# Nanobody designs against an HPF/RaiA family ribosome-associated protein from Uliginosibacterium sp.

Target sequence: MRTIIHSKDLEVDDVLREHIERRTLMSFSRLGERISRIEIFLSDLNGPRGGVDKHCKIEVHLTNLPLAVLDDLDSDVIRLVDRALARTTRLVSKRLERAQQVHRHRFSAEARFA

Starting nanobody, numbered sequentially along the chain: QVQLQESGGGLVQAGGSLRLSCTASGRTSSISIMGWFRQAPGKEREFVATVDVDEDYTDYADSVKGRFTISRDNAKNTVYLQMNSLKPEDTAVYYCAAVARGSYLPYNYKVYWGQGTQVTVSS

None of these binders was made or tested; all structures and binding effects are predictions.

## 1. Tyr104Trp

With Tyr104Trp, the binder was expected to bind less tightly. In CDR3, Tyr104 had rested against target Leu67, whereas the larger tryptophan found no stable partner. Binder Pro106 gained a backbone hydrogen bond to target Lys57, apparently too little to compensate. The starting sequence remained the working design.

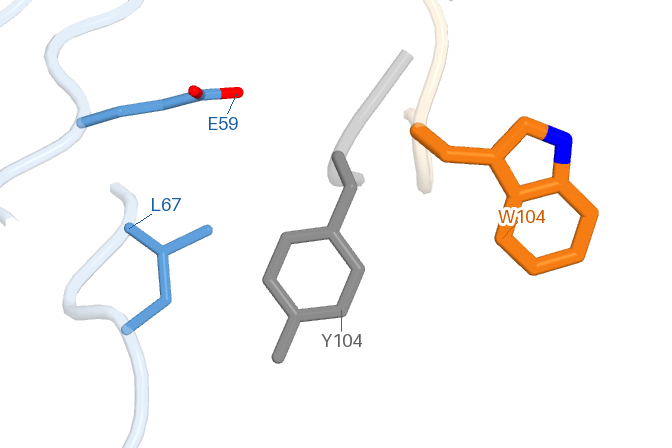
Tyr104Trp near target Glu59 and Leu67, with the old side chain gray, the new one orange and target residues blue. In every panel, a dashed line is a polar contact in that particular model; the text counts only contacts that most of the models share.

## 2. Ala97Trp + Tyr107Ser

The interaction made by the Ala97Trp + Tyr107Ser variant was predicted to lose much of the working design's strength, and no reliable binding arrangement emerged. In CDR3, Ala97 had only grazed target Leu73, while Tyr107 had covered target Ser7, Lys8, Phe41 and Ser43 and hydrogen-bonded to the Ser7 backbone. Losing that ring, crowding position 97, or both could have been responsible.

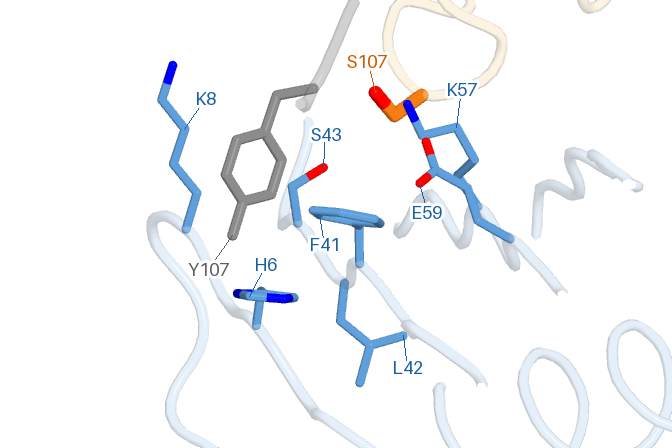
Tyr107Ser superimposed on the working design's pose, near target Lys8, Phe41 and Ser43.

## 3. Ile33Met + Val111Ala

The Ile33Met + Val111Ala variant was predicted to show far weaker binding than the working design; its position on the target could not be settled. Ile33 in CDR1 had lain against target Asp72, and Val111 in CDR3 against target Leu45 and Leu73. Alanine may have left those leucines poorly covered, though the flexible methionine could also have contributed.

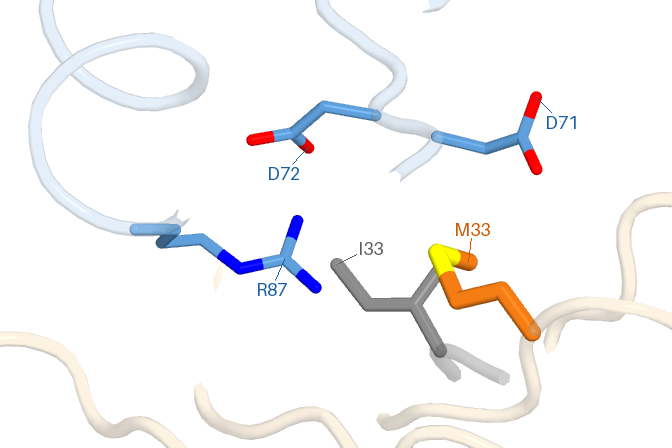
Ile33Met near target Asp71, Asp72 and Arg87.

## 4. Leu105Ile + Tyr107Asp

As far as predicted binding went, Leu105Ile + Tyr107Asp was strongly detrimental. Asp107 formed a salt bridge with target Lys8 but gave up the tyrosine's other contacts. Ile105 leaned on target Phe41 in place of leucine's backbone hydrogen bond to target Lys57, and binder Gly102 and Ser103 lost backbone bonds too. One charge pair seemed a poor exchange for this network.

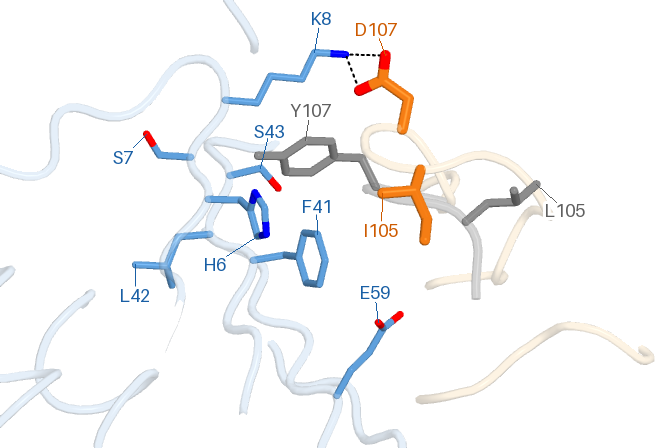
Leu105Ile + Tyr107Asp near target Lys8, Phe41 and Ser43.

## 5. Ser32Gly + Asp59Thr

With Ser32Gly + Asp59Thr, the binder was expected to bind about as tightly as before. In CDR2, Thr59 touched target Arg79 and Arg83 but lacked aspartate's salt bridge to Arg83. In CDR1, Gly32 made a backbone hydrogen bond to target Arg87, which serine had scarcely reached. Gains and losses appeared to cancel, and neither replacement was kept.

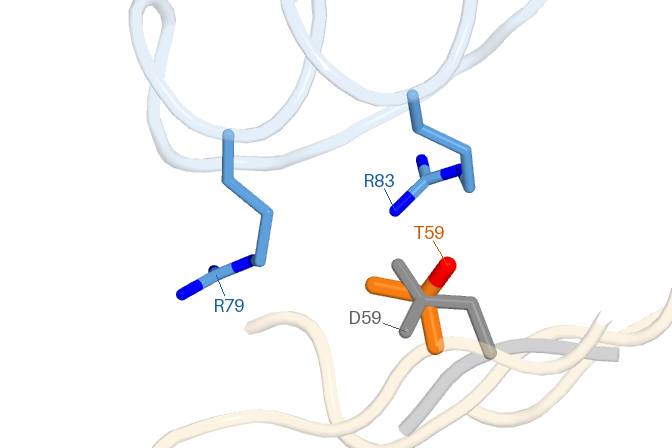
Asp59Thr near target Arg79 and Arg83.

## 6. Ile33Leu + Tyr104Arg

The interaction made by the Ile33Leu + Tyr104Arg variant gained predicted strength, and this became the working design. Leu33 kept the contact with target Asp72 and also reached target Arg87. Arg104 left target Leu67 and only brushed target Lys57 and Glu59. Leucine's wider reach was a plausible cause, but neither replacement was tried alone.

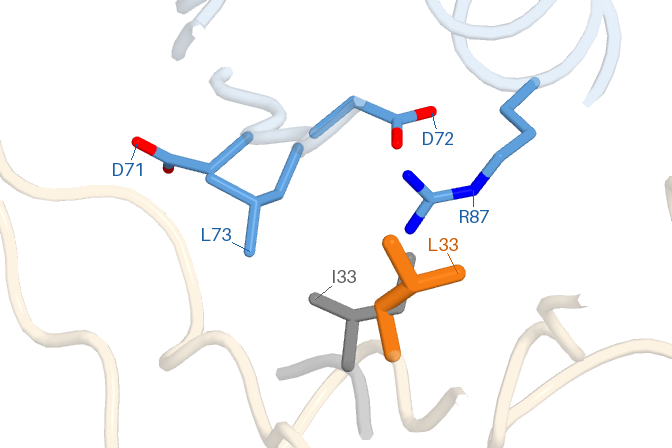
Ile33Leu near target Asp71, Asp72, Leu73 and Arg87.

## 7. Glu55Lys + Gly102Ala

The Glu55Lys + Gly102Ala variant was predicted to bind far more weakly than the working design, and it yielded no dependable complex. Glu55 in CDR2 had formed a salt bridge with target Lys94, so lysine there risked repulsion. Gly102 in CDR3 had hydrogen-bonded through its backbone to target Asp71, a geometry that an added methyl group might disturb.

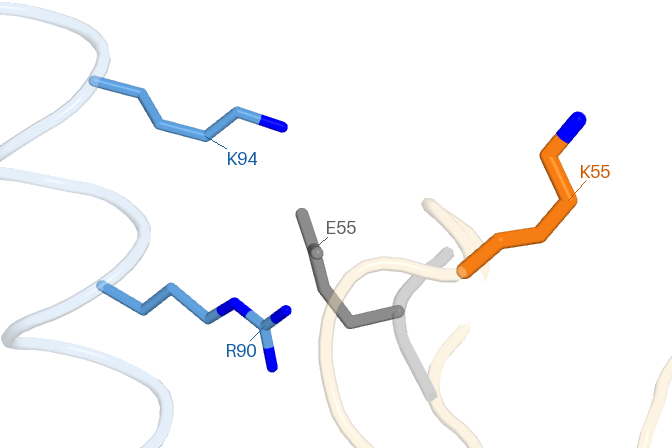
Glu55Lys near target Arg90 and Lys94.

## 8. Tyr57Ile

For predicted binding, Tyr57Ile was beneficial, and it was carried forward. The CDR2 tyrosine had lain along target Arg83, Ala86, Arg87 and Arg90; isoleucine met Arg87, Arg90 and Leu91 as the binder shifted. Framework Phe37 and Arg45 picked up target Val52, while Arg45 lost its salt bridge to target Asp53. The compact nonpolar side chain probably let the binder settle better against this helix.

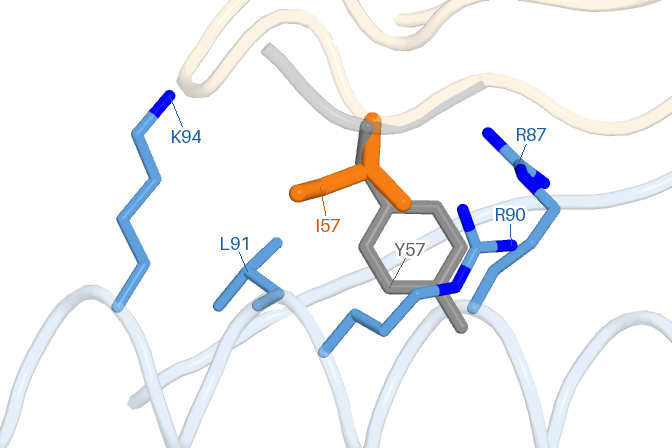
Tyr57Ile near target Arg87, Arg90 and Leu91, with the earlier binder superimposed on the new pose.

## 9. Ser32Thr + Tyr107Phe

With Ser32Thr + Tyr107Phe, the binder was expected to bind more tightly, and both replacements entered the working design. Thr32 preserved serine's hydrogen bond to target Asp71. Phe107 gave up the bond to the target Ser7 backbone but lay against target His6 and Ser7 as well as Lys8, Phe41 and Ser43, suggesting that the ring mattered more than its hydroxyl. Binder Ile57 also gained contact with target Leu70. The credit could not be divided.

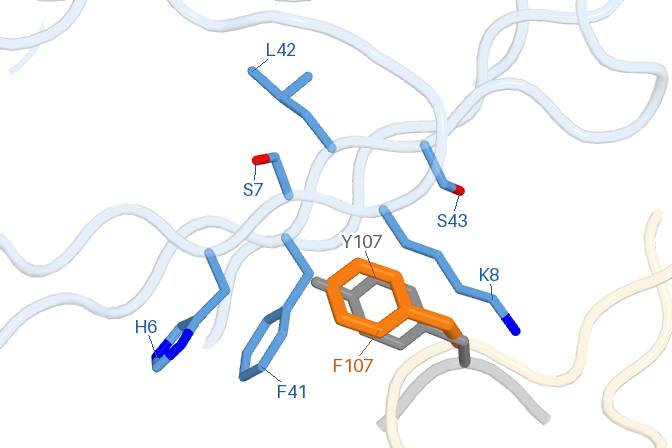
Tyr107Phe near target His6, Ser7, Lys8, Phe41 and Ser43.

## 10. Glu55Tyr + Thr58Glu

The interaction made by the Glu55Tyr + Thr58Glu variant roughly kept the working design's predicted strength, and the pair was not adopted. Tyr55 stayed against target Leu91 but exchanged salt bridges with target Lys94, Arg95 and Arg98 for a hydrogen bond to Arg95. Glu58 retained the backbone bond to target Arg90. The contacts did not explain why losing those bridges cost so little.

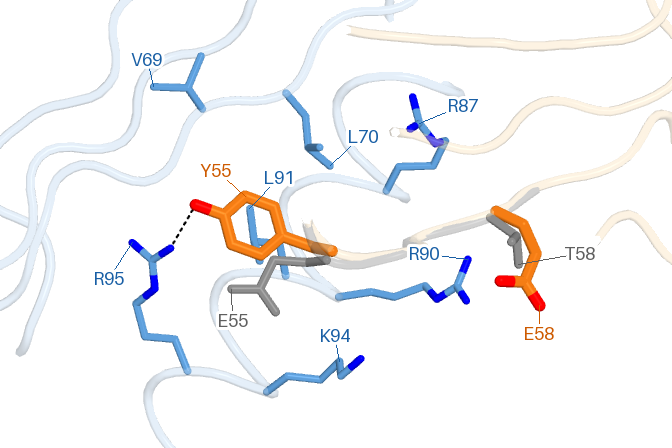
Glu55Tyr + Thr58Glu near target Arg90, Leu91, Lys94 and Arg95.

## 11. Val99Ile

The Val99Ile variant showed computed binding on par with the working design. The longer CDR3 side chain added target His55 to its contact with target Leu73, but binder Val111 lost touch with that leucine. Packing seemed merely redistributed, and valine stayed.

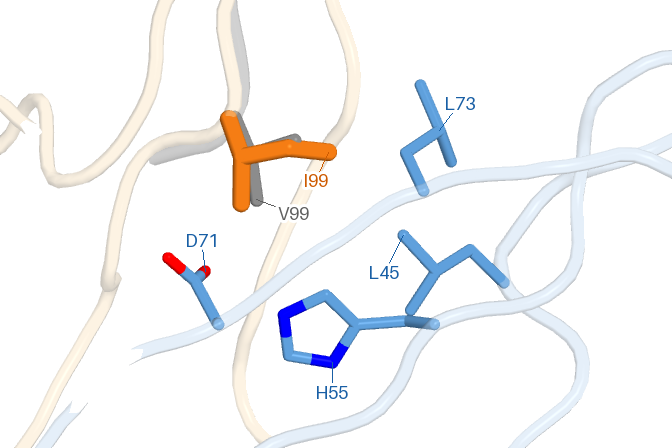
Val99Ile near target His55 and Leu73.

## 12. Leu33Glu

In terms of predicted binding, Leu33Glu was severely detrimental, leaving no credible docked structure. Leu33 had sat against target Asp71 and Asp72, so a carboxylate there was likely repelled and costly to bury.

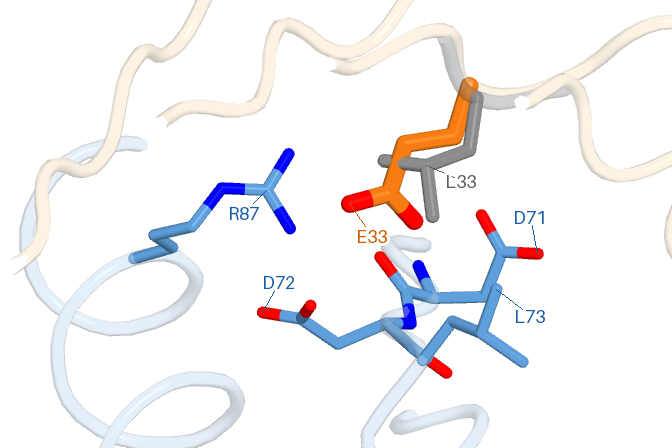
Leu33Glu superimposed on the working design's pose, near target Asp71 and Asp72.

## 13. Pro106Ser + Tyr109Trp

With Pro106Ser + Tyr109Trp, the binder was expected to bind less tightly. Ser106 lost proline's contact with target Phe41 and hardly reached target Lys57, while Trp109 met target His55 and Lys57 as tyrosine had. Losing proline's nonpolar ring and its restraint on CDR3 was a possible cause, although the tryptophan could not be excluded.

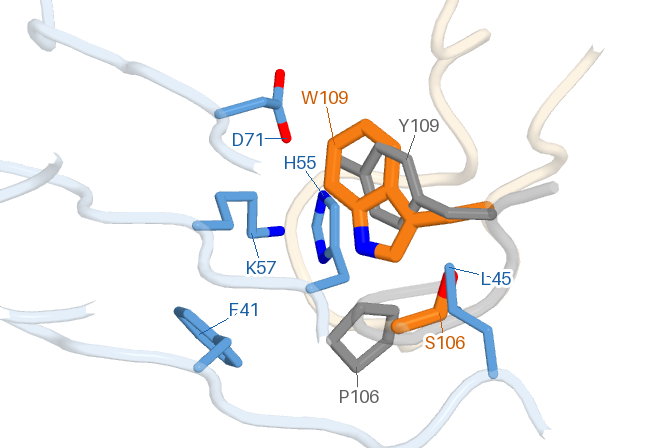
Pro106Ser + Tyr109Trp near target Phe41, His55 and Lys57.

## 14. Phe107Trp

The interaction made by the Phe107Trp variant was predicted to be about as strong as the working design's. Tryptophan kept all of phenylalanine's partners and added target Leu42. The site evidently had room for a larger aromatic ring without rewarding it, and Phe107 was retained.

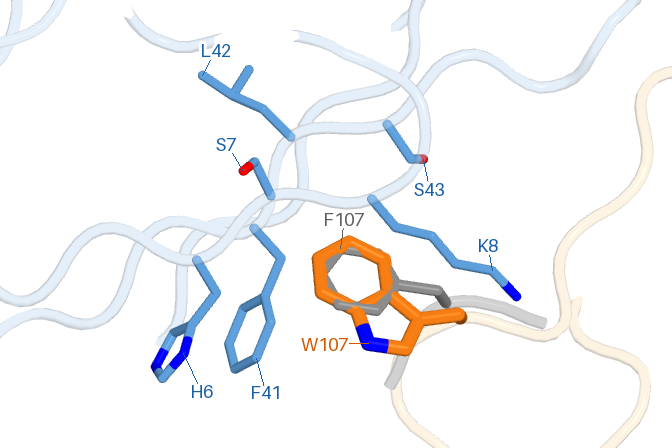
Phe107Trp near target His6, Lys8, Phe41 and Leu42.

## 15. Phe107Leu + Tyr109Ala

The Phe107Leu + Tyr109Ala variant was predicted to show weaker binding than the working design. Leu107 held target Lys8 and Phe41 but lost His6, Ser7 and Ser43. Ala109 kept target His55 but not Lys57. Removing both rings probably left too little of the target's strands covered.

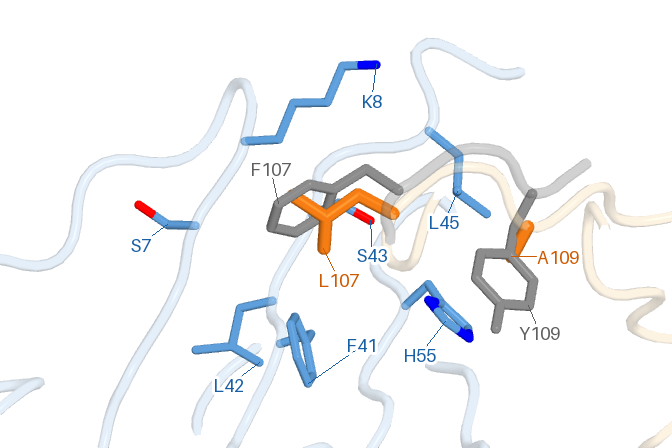
Phe107Leu + Tyr109Ala near target Lys8, Phe41 and His55.

## 16. Leu33Asp

As far as predicted binding went, Leu33Asp was highly detrimental, and no trustworthy pose was found. Like glutamate, aspartate put negative charge where leucine had met target Asp71 and Asp72. Shortening the acid did not help, which pointed to charge as the problem.

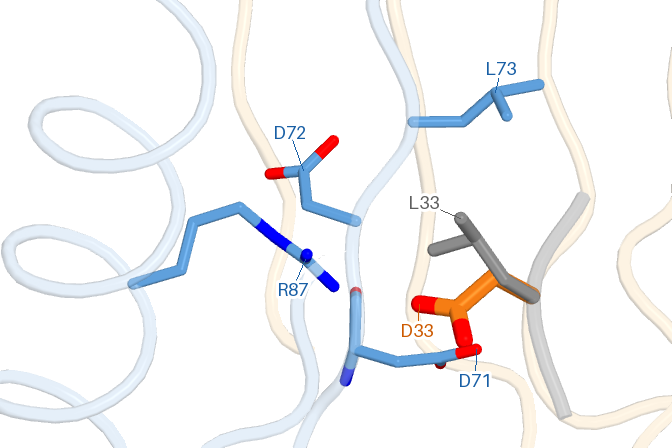
Leu33Asp superimposed on the working design's pose, near target Asp71 and Asp72.

## 17. Val51Pro + Phe107Ile

With Val51Pro + Phe107Ile, the binder was expected to bind less tightly. Ile107 held no lasting contact with the target patch that phenylalanine had covered, and binder Pro106 lost target Phe41. In CDR2, Pro51 only skimmed target Arg87, as valine had, but binder Glu55 lost its salt bridge to target Lys94. Either replacement could have contributed.

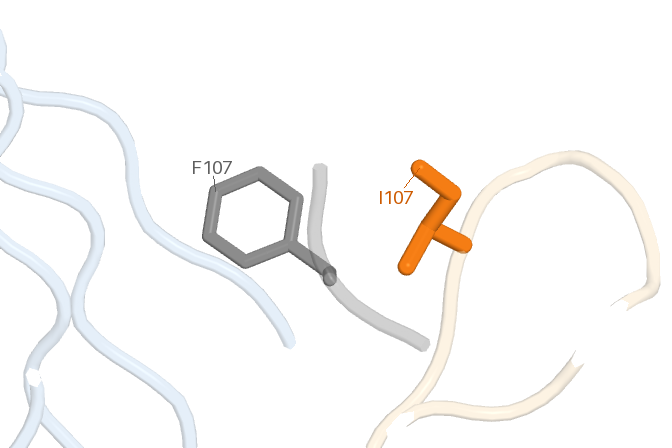
Phe107Ile with the earlier binder superimposed on the new pose and no target residue near enough to draw.

## What this target wants from a binder

The best design was that of design 9, carrying Ser32Thr + Ile33Leu + Tyr57Ile + Tyr104Arg + Tyr107Phe. It was predicted to bind far better than the starting nanobody, with a confidently modelled interface.

Final sequence: QVQLQESGGGLVQAGGSLRLSCTASGRTSSITLMGWFRQAPGKEREFVATVDVDEDITDYADSVKGRFTISRDNAKNTVYLQMNSLKPEDTAVYYCAAVARGSRLPFNYKVYWGQGTQVTVSS

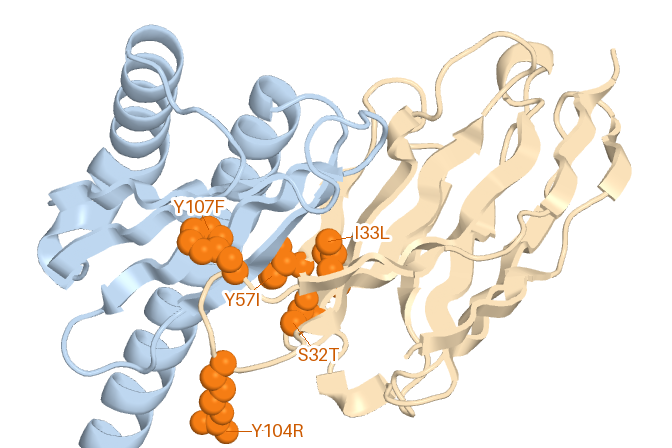
The final complex, with the target pale blue, the binder pale orange and side chains that differ from the start as orange spheres.

On the target's strands, the predictions favored an aromatic ring at binder position 107, over the patch around target Lys8 and Phe41, with phenylalanine and tryptophan about equal. Every non-aromatic residue there belonged to a design with weaker predicted binding, though always alongside a second replacement. The predictions also supported keeping binder Pro106 against target Phe41, Tyr109 against target His55 and Lys57, and nonpolar side chains at binder positions 99 and 111 against target Leu73.

Beside target Asp71 and Asp72, they favored a hydrophobic residue such as leucine at binder position 33, with Thr32 supplying a hydrogen bond. An acid at 33 was the clearest thing to avoid.

Along the target's basic helix, they favored isoleucine over tyrosine at binder position 57, against target Arg87, Arg90 and Leu91. Binder Glu55 and Asp59 complemented the helix's charge, yet each gave way to a neutral residue in a paired replacement at little predicted cost, while the pair containing Lys55 fared far worse. Overall, the predictions favored well-fitted nonpolar side chains and the avoidance of like charges more than the pursuit of salt bridges.